The target is the ascorbate-specific PTS system EIIA component from Coriobacteriia, possibly a single domain of it.

Target sequence: MLKDLLTTDLVSIGAHAEDWREAVRVAGGLLERAGKCDSSYTDAMIASVEKFGPYMVLEEGIAMPHAQSDGNVSEPGICVVTLAEPVKFGHEEFDPVRVLIGICAPDPKAHLAALSELSVIFECEDVVDRLCACKSAEEVLATIEALL

Starting antibody Fv, with heavy (H:) and light (L:) chains each numbered sequentially: VH: DVQLQESGPSLVKPSQTLSLTCSVTGDSIGDRDWSWIRKFPGNRLEYMGFVYFFGAATYNPSLKSRISITRDTSKNQYYLDLNSVTTEDTATYYCANLWPDYWGQGTLVTVSA VL: DIVLTQSPATLSVTPGNSVSLSCRASQSVRRNLHWYQQKSHESPRLLIKYATTLESGIPSRFSGSGSGTDFTLSINSVETEDFGMYFCQQLTILGATFGGGTKLEIK

Predicted starting complex, target first:
Amino acid sequence: MLKDLLTTDLVSIGAHAEDWREAVRVAGGLLERAGKCDSSYTDAMIASVEKFGPYMVLEEGIAMPHAQSDGNVSEPGICVVTLAEPVKFGHEEFDPVRVLIGICAPDPKAHLAALSELSVIFECEDVVDRLCACKSAEEVLATIEALL
Amino acid sequence: DVQLQESGPSLVKPSQTLSLTCSVTGDSIGDRDWSWIRKFPGNRLEYMGFVYFFGAATYNPSLKSRISITRDTSKNQYYLDLNSVTTEDTATYYCANLWPDYWGQGTLVTVSA
Amino acid sequence: DIVLTQSPATLSVTPGNSVSLSCRASQSVRRNLHWYQQKSHESPRLLIKYATTLESGIPSRFSGSGSGTDFTLSINSVETEDFGMYFCQQLTILGATFGGGTKLEIK
């Protein structure tokens, strides 16, 4: 499932973001440009952090932006962003963030399937370092596939 | 403040379905993940499963064939259905958020003939 | 599946003495291990997040240590209000697991 969803146009390496909002917009922008969702989904991801705090920071150095779809997601999508400079999301334990893995899905089952596959990646203790060492989108795809 | 309240039967017969409701106030259930946890007479806690804010549920593998967790965002309620109960399902059932750091008061459900 | 094994099952202590409670995971959970207290007639209460981080409002006599598979909750100078059940918990994006618990009781 993941290897069918993640393509080189869904990867951004060394992205610049001054804050967590810009970082989430980079991830959302990848999904939007690939036709997976519209900008209101990206807005929903940002609004959720503003309301609830950094719920999407789930492991040291990794954020996984995701939101409930509301007619604004047409296809399942996954994107990967490595940041040029670490960004604080406000998580007491796992900041700063170096990698974002964005998720959208038009239905709950597809969303859960994506989370289930990604949880395997989170078991690798050096996943952030490995992803941040990638020099191309193809290397990111190969790294993700090797960890699945 | 977020408050959770369990409701449902206190007595269920073996082989029947145990159905519980959690009513949530002070928060929208569509914005968070919500769980069911039970405490057995020997003080053991078991995480039964939860429903994600996006509507899917995941379950403890030991219960997977018998459990369903669903929600109704318009009523601000989520639900537990546990099929084919036995006396070993006698426990205090809690609804809670994901961590949890918000808990209901718990409801004792006894399974007996 | 991850199994959390707590020991001892019961720990008797005189108030004023210090104790340590053990939690062992069947595989590494890094620092994703949390501690809860449940007193009689109360819902459980979160004490420590991420193995070592004391939750706001929890007395400083509680502390946690460990990473990977071996974790310890320590109570310095146990007070009478500390008696009850203690659970370790592992939480992931797919679910949670509780340990079997340690009962802390007055000696």

All structures and outcomes described here are predictions from a model, and none has been checked by experiment.

The first step changes H:Ile29 to Val, at a position with no stable target contact, and L:Asn32 to His, where the asparagine in CDR-L1 hydrogen bonds to the target's Glu59. The design ranks better and becomes the current lead. Histidine keeps the hydrogen bond and also rests against Glu59 and Phe94. Since the valine stays off the target, the ring's added surface is the likelier cause, although neither substitution is tried alone.

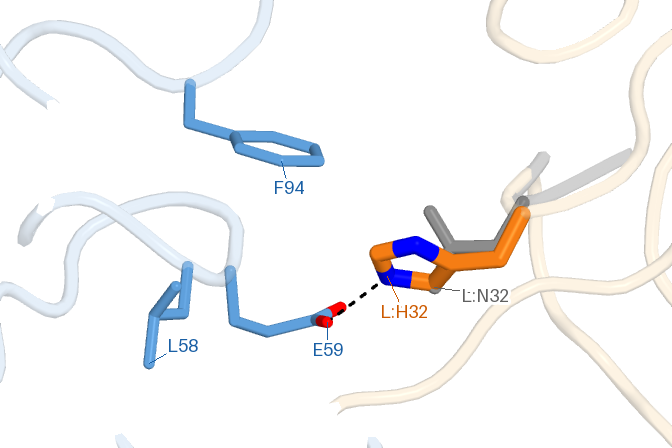
L:Asn32 to His near Glu59 and Phe94, with the old side chain in gray, the new one in orange and target residues in blue. Here and below, any dashes link polar atoms that lie close in one sampled model; a bond that most other predictions lack is treated as absent in the text.

Step two combines H:Pro100 to Phe, L:Arg30 to Ser and L:His32 to Asn. The proline has no regular contact, while the arginine forms a salt bridge with Glu59, hydrogen bonds to the Phe122 backbone and lies against Glu125. By the model, this variant is far less likely to bind. It cannot be placed reliably on the target, so any explanation is tentative: weakened contacts around Glu59 and a reshaped CDR-H3 are both plausible.

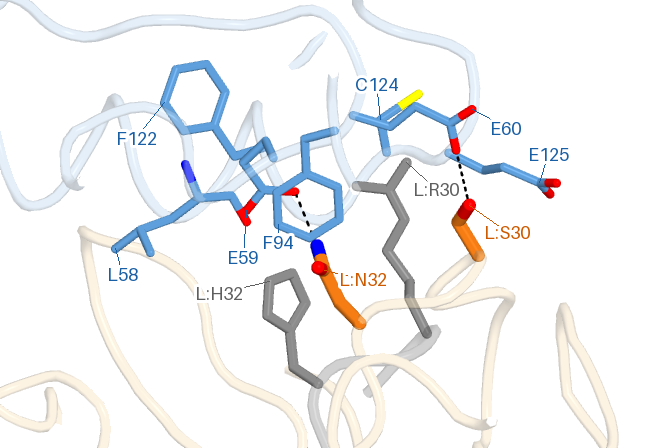
L:Arg30 to Ser and L:His32 to Asn near Glu59, Phe94, Phe122 and Glu125.

Returning to the current lead, step three changes H:Arg32 to Val and L:Arg31 to Tyr. The former only grazes Phe52, whereas the latter forms salt bridges with Glu60 and Glu93. The pair is predicted to diminish binding sharply. Valine still grazes Phe52, and tyrosine meets Phe94 and hydrogen bonds to the Glu60 backbone. These contacts probably cannot replace a positive charge between acidic side chains.

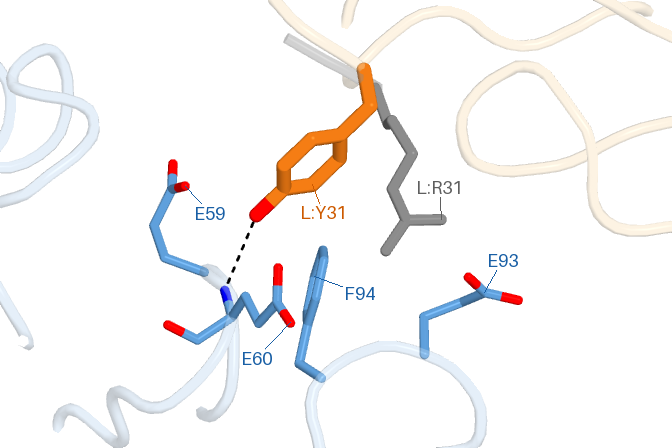
L:Arg31 to Tyr near Glu60, Glu93 and Phe94.

Next come H:Asp31 to Phe, L:Gln27 to Lys and L:His32 to Lys. The aspartate pairs with Lys51 and touches Phe52, the glutamine has no lasting contact, and the histidine adjoins Glu59 and Phe94. The ranking is essentially unchanged, and the current lead stands. L:Lys32 gains a salt bridge with Glu59 and L:Lys27 brushes Glu123, but H:Phe31 retains only Phe52. Gains and losses may cancel.

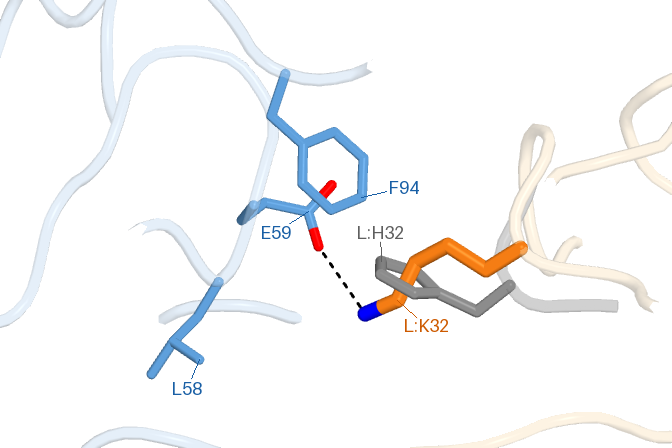
L:His32 to Lys near Leu58, Glu59 and Phe94.

Step five changes H:Phe54 to Tyr and L:Leu94 to Phe. The phenylalanine in CDR-H2 sits against Pro108, His111, Leu112 and Leu115 on a target helix, and the leucine in CDR-L3 covers Ser116 and Ser119. The resulting design ranks worse. Tyrosine keeps its neighbours and adds Gln68, while L:Phe94 exchanges Ser116 for Leu115 and Phe122. The contacts do not explain the decline, though a hydroxyl may be poorly suited to this largely nonpolar patch.

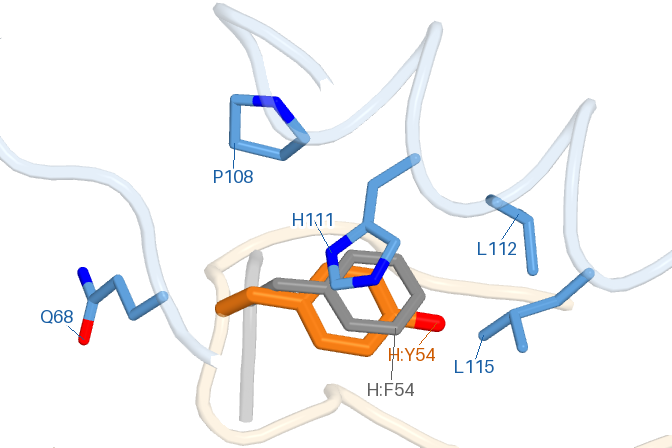
H:Phe54 to Tyr near Gln68, Pro108, His111, Leu112 and Leu115.

In step six, H:Phe53 to Ile replaces a ring lying along His66, Ala67 and Gln68, and L:Leu94 to Val shortens the residue over the serines. Predicted binding is much weaker. Isoleucine makes only glancing contact with Phe52 and Gln68, and valine loses Ser119. Both β-branched side chains appear too short to reach the surfaces previously covered.

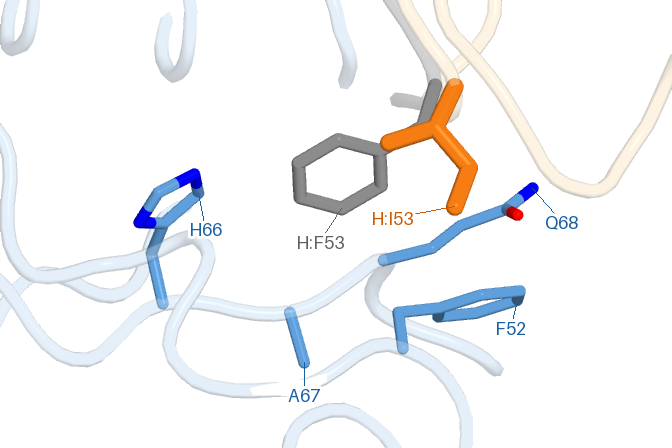
H:Phe53 to Ile near Phe52, His66, Ala67 and Gln68.

Step seven tries H:Phe53 to Leu at the same loop, with L:Ser28 to Gly and L:Thr53 to Phe. The serine skims Glu125, and the threonine in CDR-L2 hydrogen bonds to Glu93. By the model, binding becomes less likely. Leucine preserves the loop contacts and adds Tyr55, glycine loses touch with the target, and L:Phe53 meets Glu93 without a hydrogen bond. New contacts elsewhere, including a salt bridge from H:Asp27 to Lys51, do not compensate. The lost polar partner for Glu93 may contribute.

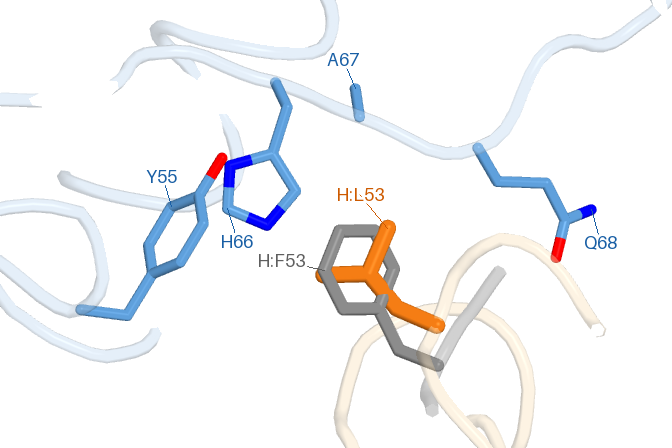
H:Phe53 to Leu near Tyr55, His66, Ala67 and Gln68.

Step eight changes H:Tyr52 to Leu and L:Tyr50 to His. The first tyrosine rests on Leu112 and Leu115, and the second spans His91, Glu93 and Phe94. This variant ranks far worse. Leucine scarcely reaches Leu112, histidine retains only Phe94, and L:Arg30 slips off Glu125. Smaller side chains seem to leave both patches poorly covered.

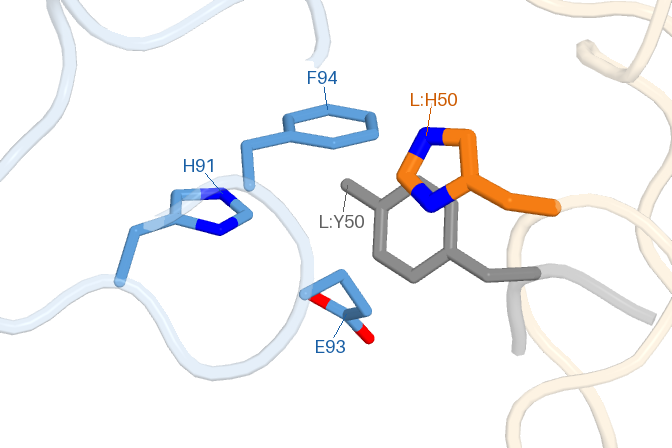
L:Tyr50 to His near His91, Glu93 and Phe94.

The ninth step pairs H:Phe53 to Tyr, again beside His66, Ala67 and Gln68, with L:Ile93 to Thr, where isoleucine contacts Leu58, Leu115 and Phe122. The design is predicted to bind more weakly. Tyrosine keeps the same neighbours, whereas threonine loses Phe122. A smaller, polar residue in that hydrophobic cluster is a likely cost, though the tyrosine may share responsibility.

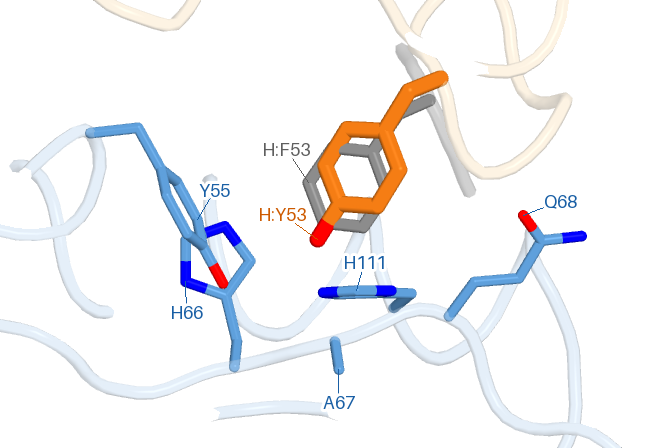
H:Phe53 to Tyr near His66, Ala67 and Gln68.

Step ten changes H:Tyr52 to Met, over Leu112 and Leu115, and H:Gly55 to Asp, where glycine lightly touches Pro108. The model makes binding far less likely. Neither new residue holds a contact, H:Phe53 loses His66, H:Phe54 loses Leu112 and L:Arg30 loses Glu125. This spread suggests that CDR-H2 has shifted, perhaps because it needs the tyrosine's support or glycine's backbone freedom.

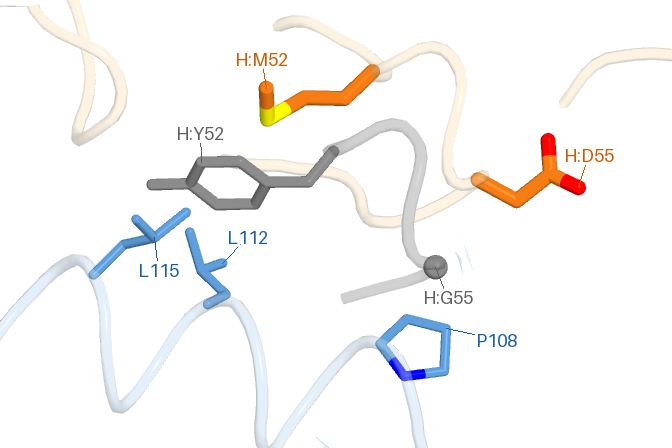
H:Tyr52 to Met and H:Gly55 to Asp near Pro108, Leu112 and Leu115.

Step eleven combines H:Phe54 to Tyr and H:Gly55 to Arg, both beside Pro108, with L:Ser28 to Trp at the edge of Glu125. The ranking is much worse. Arginine hydrogen bonds to Gln68, but tyrosine trades Pro108 and Leu112 for His66 and Gln68, and tryptophan adds nothing. The light chain also loses contacts with Ser119 and Glu125. A bulky replacement for glycine may draw the loop away from the helix.

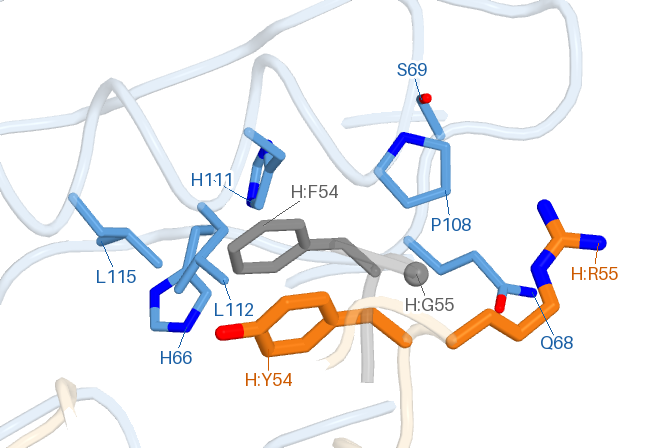
H:Phe54 to Tyr and H:Gly55 to Arg near His66, Gln68, Pro108 and Leu112.

In step twelve, H:Tyr52 to Ile, H:Phe53 to Ser and H:Phe54 to Gln replace the rings covering the His66 loop and the Leu112 helix. Together they are predicted to diminish binding greatly. Isoleucine keeps only Leu112, serine just brushes Gln68, and glutamine reaches Gln68 but loses Leu112 and Leu115. L:Ile93 also leaves Leu58. The probable cause is the loss of buried nonpolar surface.

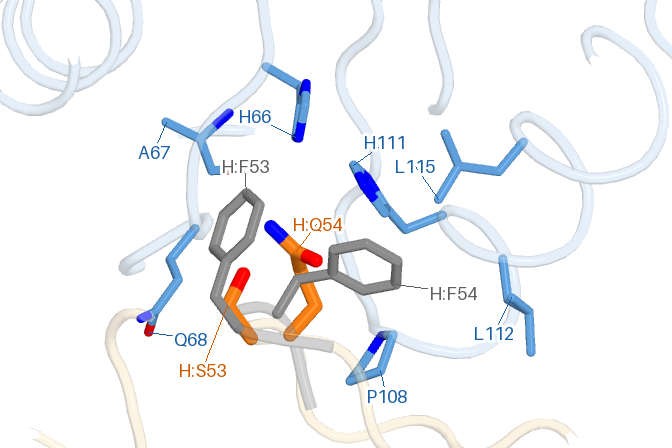
H:Phe53 to Ser and H:Phe54 to Gln near His66, Gln68, Leu112 and Leu115.

Step thirteen enlarges rings at the same site through H:Phe53 to Tyr and H:Phe54 to Trp, and changes L:Ser28 to Thr beside Glu125. The design ranks worse. Tyrosine now touches the His66 loop only lightly, and threonine skims Glu123 and Glu125. Tryptophan gains His66 and Gln68, but both it and H:Ala56 lose Leu112. The site may have little room for anything larger than phenylalanine.

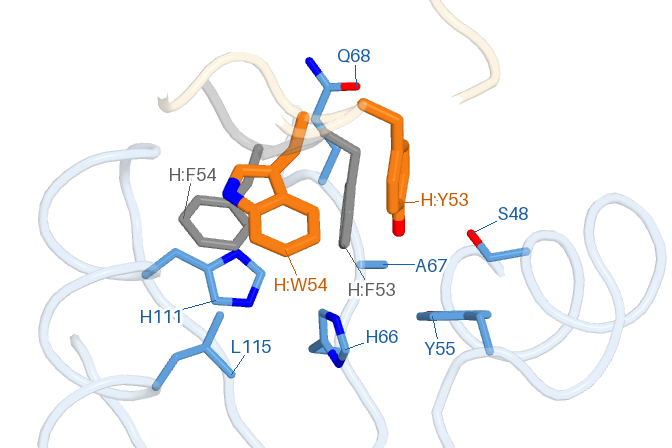
H:Phe53 to Tyr and H:Phe54 to Trp near His66, Gln68, His111 and Leu115.

Step fourteen changes H:Asp101 to Ser, L:Thr53 to Arg and L:Gly95 to Ser. Only the threonine has a stable contact, its hydrogen bond with Glu93. The variant is predicted to bind more tightly and becomes the current lead, with all three substitutions retained. Arginine forms a salt bridge with Glu93 and lies along Glu92, hydrogen bonding to its backbone, while L:Leu94 gains Leu115. A long cationic side chain plausibly suits this acidic loop, although the serines could help indirectly.

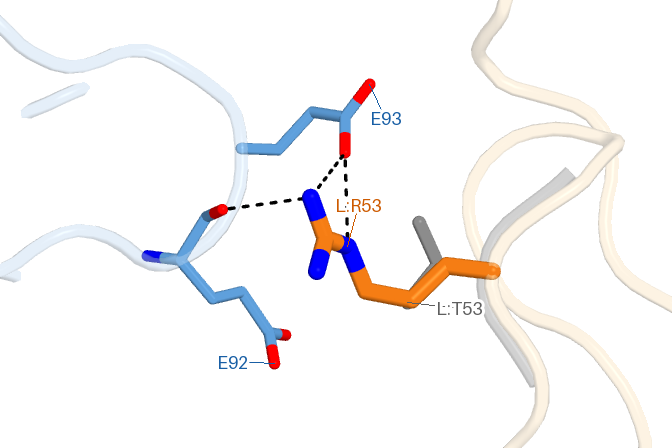
L:Thr53 to Arg near Glu92 and Glu93.

Step fifteen makes H:Tyr52 to Arg and L:Lys49 to Thr. In the current lead, the tyrosine contacts Leu112 and the framework lysine pairs with Glu92. Predicted binding falls steeply. The new arginine hardly meets Leu112, and threonine makes no stable contact, although L:Arg53 takes over the salt bridge to Glu92. Placing a charge against a leucine is probably unfavorable, and the lysine's removal may add to the cost.

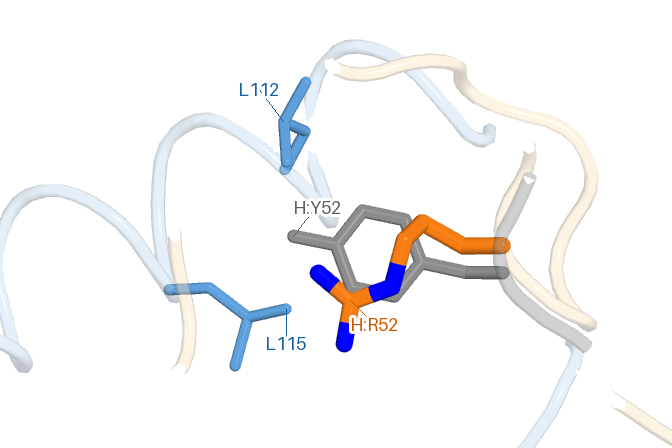
H:Tyr52 to Arg near Leu112 and Leu115.

In step sixteen, H:Ser101 to Gly alters a residue away from the target, and L:His32 to Arg replaces the ring against Glu59 and Phe94. These substitutions are predicted to boost binding, and both pass into the current lead. Arginine gives up Phe94 but forms salt bridges with Glu59 and Glu123, and H:Thr58 gains Leu112. Linking these glutamates, which the earlier lysine does not do, may explain the gain, though the glycine's share is unknown.

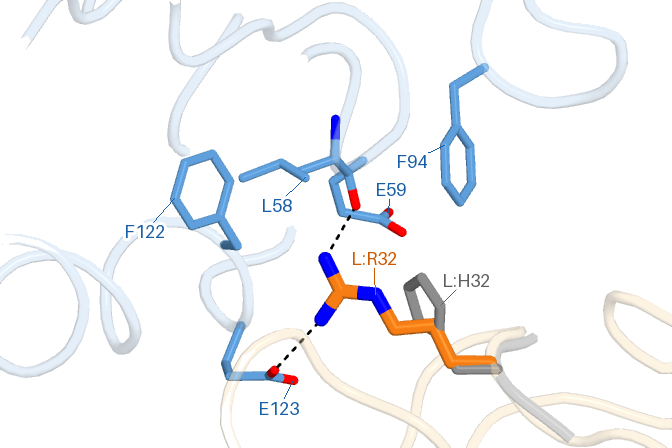
L:His32 to Arg near Glu59, Phe94 and Glu123.

Step seventeen changes L:Arg30 to Ser and L:Arg53 to Thr. The former now pairs with Glu59, lies against Glu123 and Glu125, and hydrogen bonds to the backbones of Phe122 and Cys124, while the latter engages Glu92 and Glu93. This design ranks worse and is set aside. Serine merely grazes Glu59 and Glu125, threonine keeps only Glu93, and L:Arg32 loses its bridge to Glu123. The light chain's arginines therefore seem to act as a network.

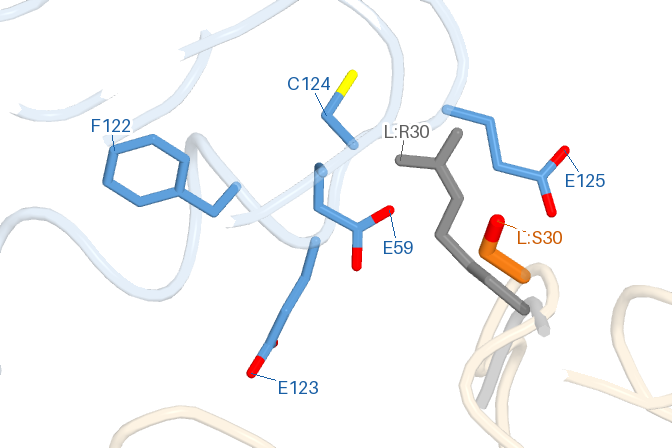
L:Arg30 to Ser near Glu59, Phe122, Glu123, Cys124 and Glu125.

The best design overall comes from step sixteen and ranks far better than the start, with a confidently predicted interface. It carries H:Ile29 to Val, H:Asp101 to Gly, L:Asn32 to Arg, L:Thr53 to Arg and L:Gly95 to Ser.

Final sequence: VH: DVQLQESGPSLVKPSQTLSLTCSVTGDSVGDRDWSWIRKFPGNRLEYMGFVYFFGAATYNPSLKSRISITRDTSKNQYYLDLNSVTTEDTATYYCANLWPGYWGQGTLVTVSA VL: DIVLTQSPATLSVTPGNSVSLSCRASQSVRRRLHWYQQKSHESPRLLIKYATRLESGIPSRFSGSGSGTDFTLSINSVETEDFGMYFCQQLTILSATFGGGTKLEIK

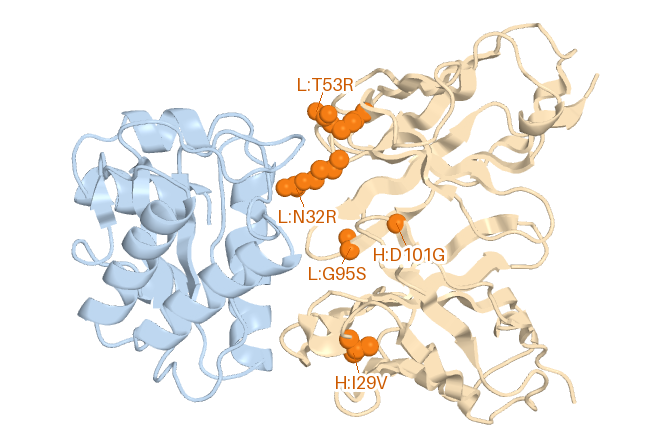
The final complex, with the target in pale blue, the binder in pale orange and side chains that differ from the start as orange spheres.

For this target, the predictions favor positive charge on the light chain and aromatic packing from the heavy chain. L:Arg30, L:Arg31, L:Arg32, L:Arg53 and L:Lys49 meet the acidic surface formed by Glu59, Glu60, Glu92, Glu93 and Glu123. Alongside them, L:Tyr50 covers the loop from His91 to Phe94, L:Ile93 supplies a nonpolar partner for Leu58 and Leu115, and L:Leu94 fits over Ser116 and Ser119. On the heavy chain, the preferred arrangement is H:Tyr52 against Leu112, H:Phe53 along the His66 loop and H:Phe54 on the helix from Pro108 to Leu115, followed by H:Gly55, with H:Asp31 pairing with Lys51 nearby. Because substitutions are always made in groups, each individual preference is an inference. Taken together, the predictions argue against removing the light chain's positive charges, shrinking, enlarging or adding polarity to the CDR-H2 rings, and giving the adjacent glycine a side chain.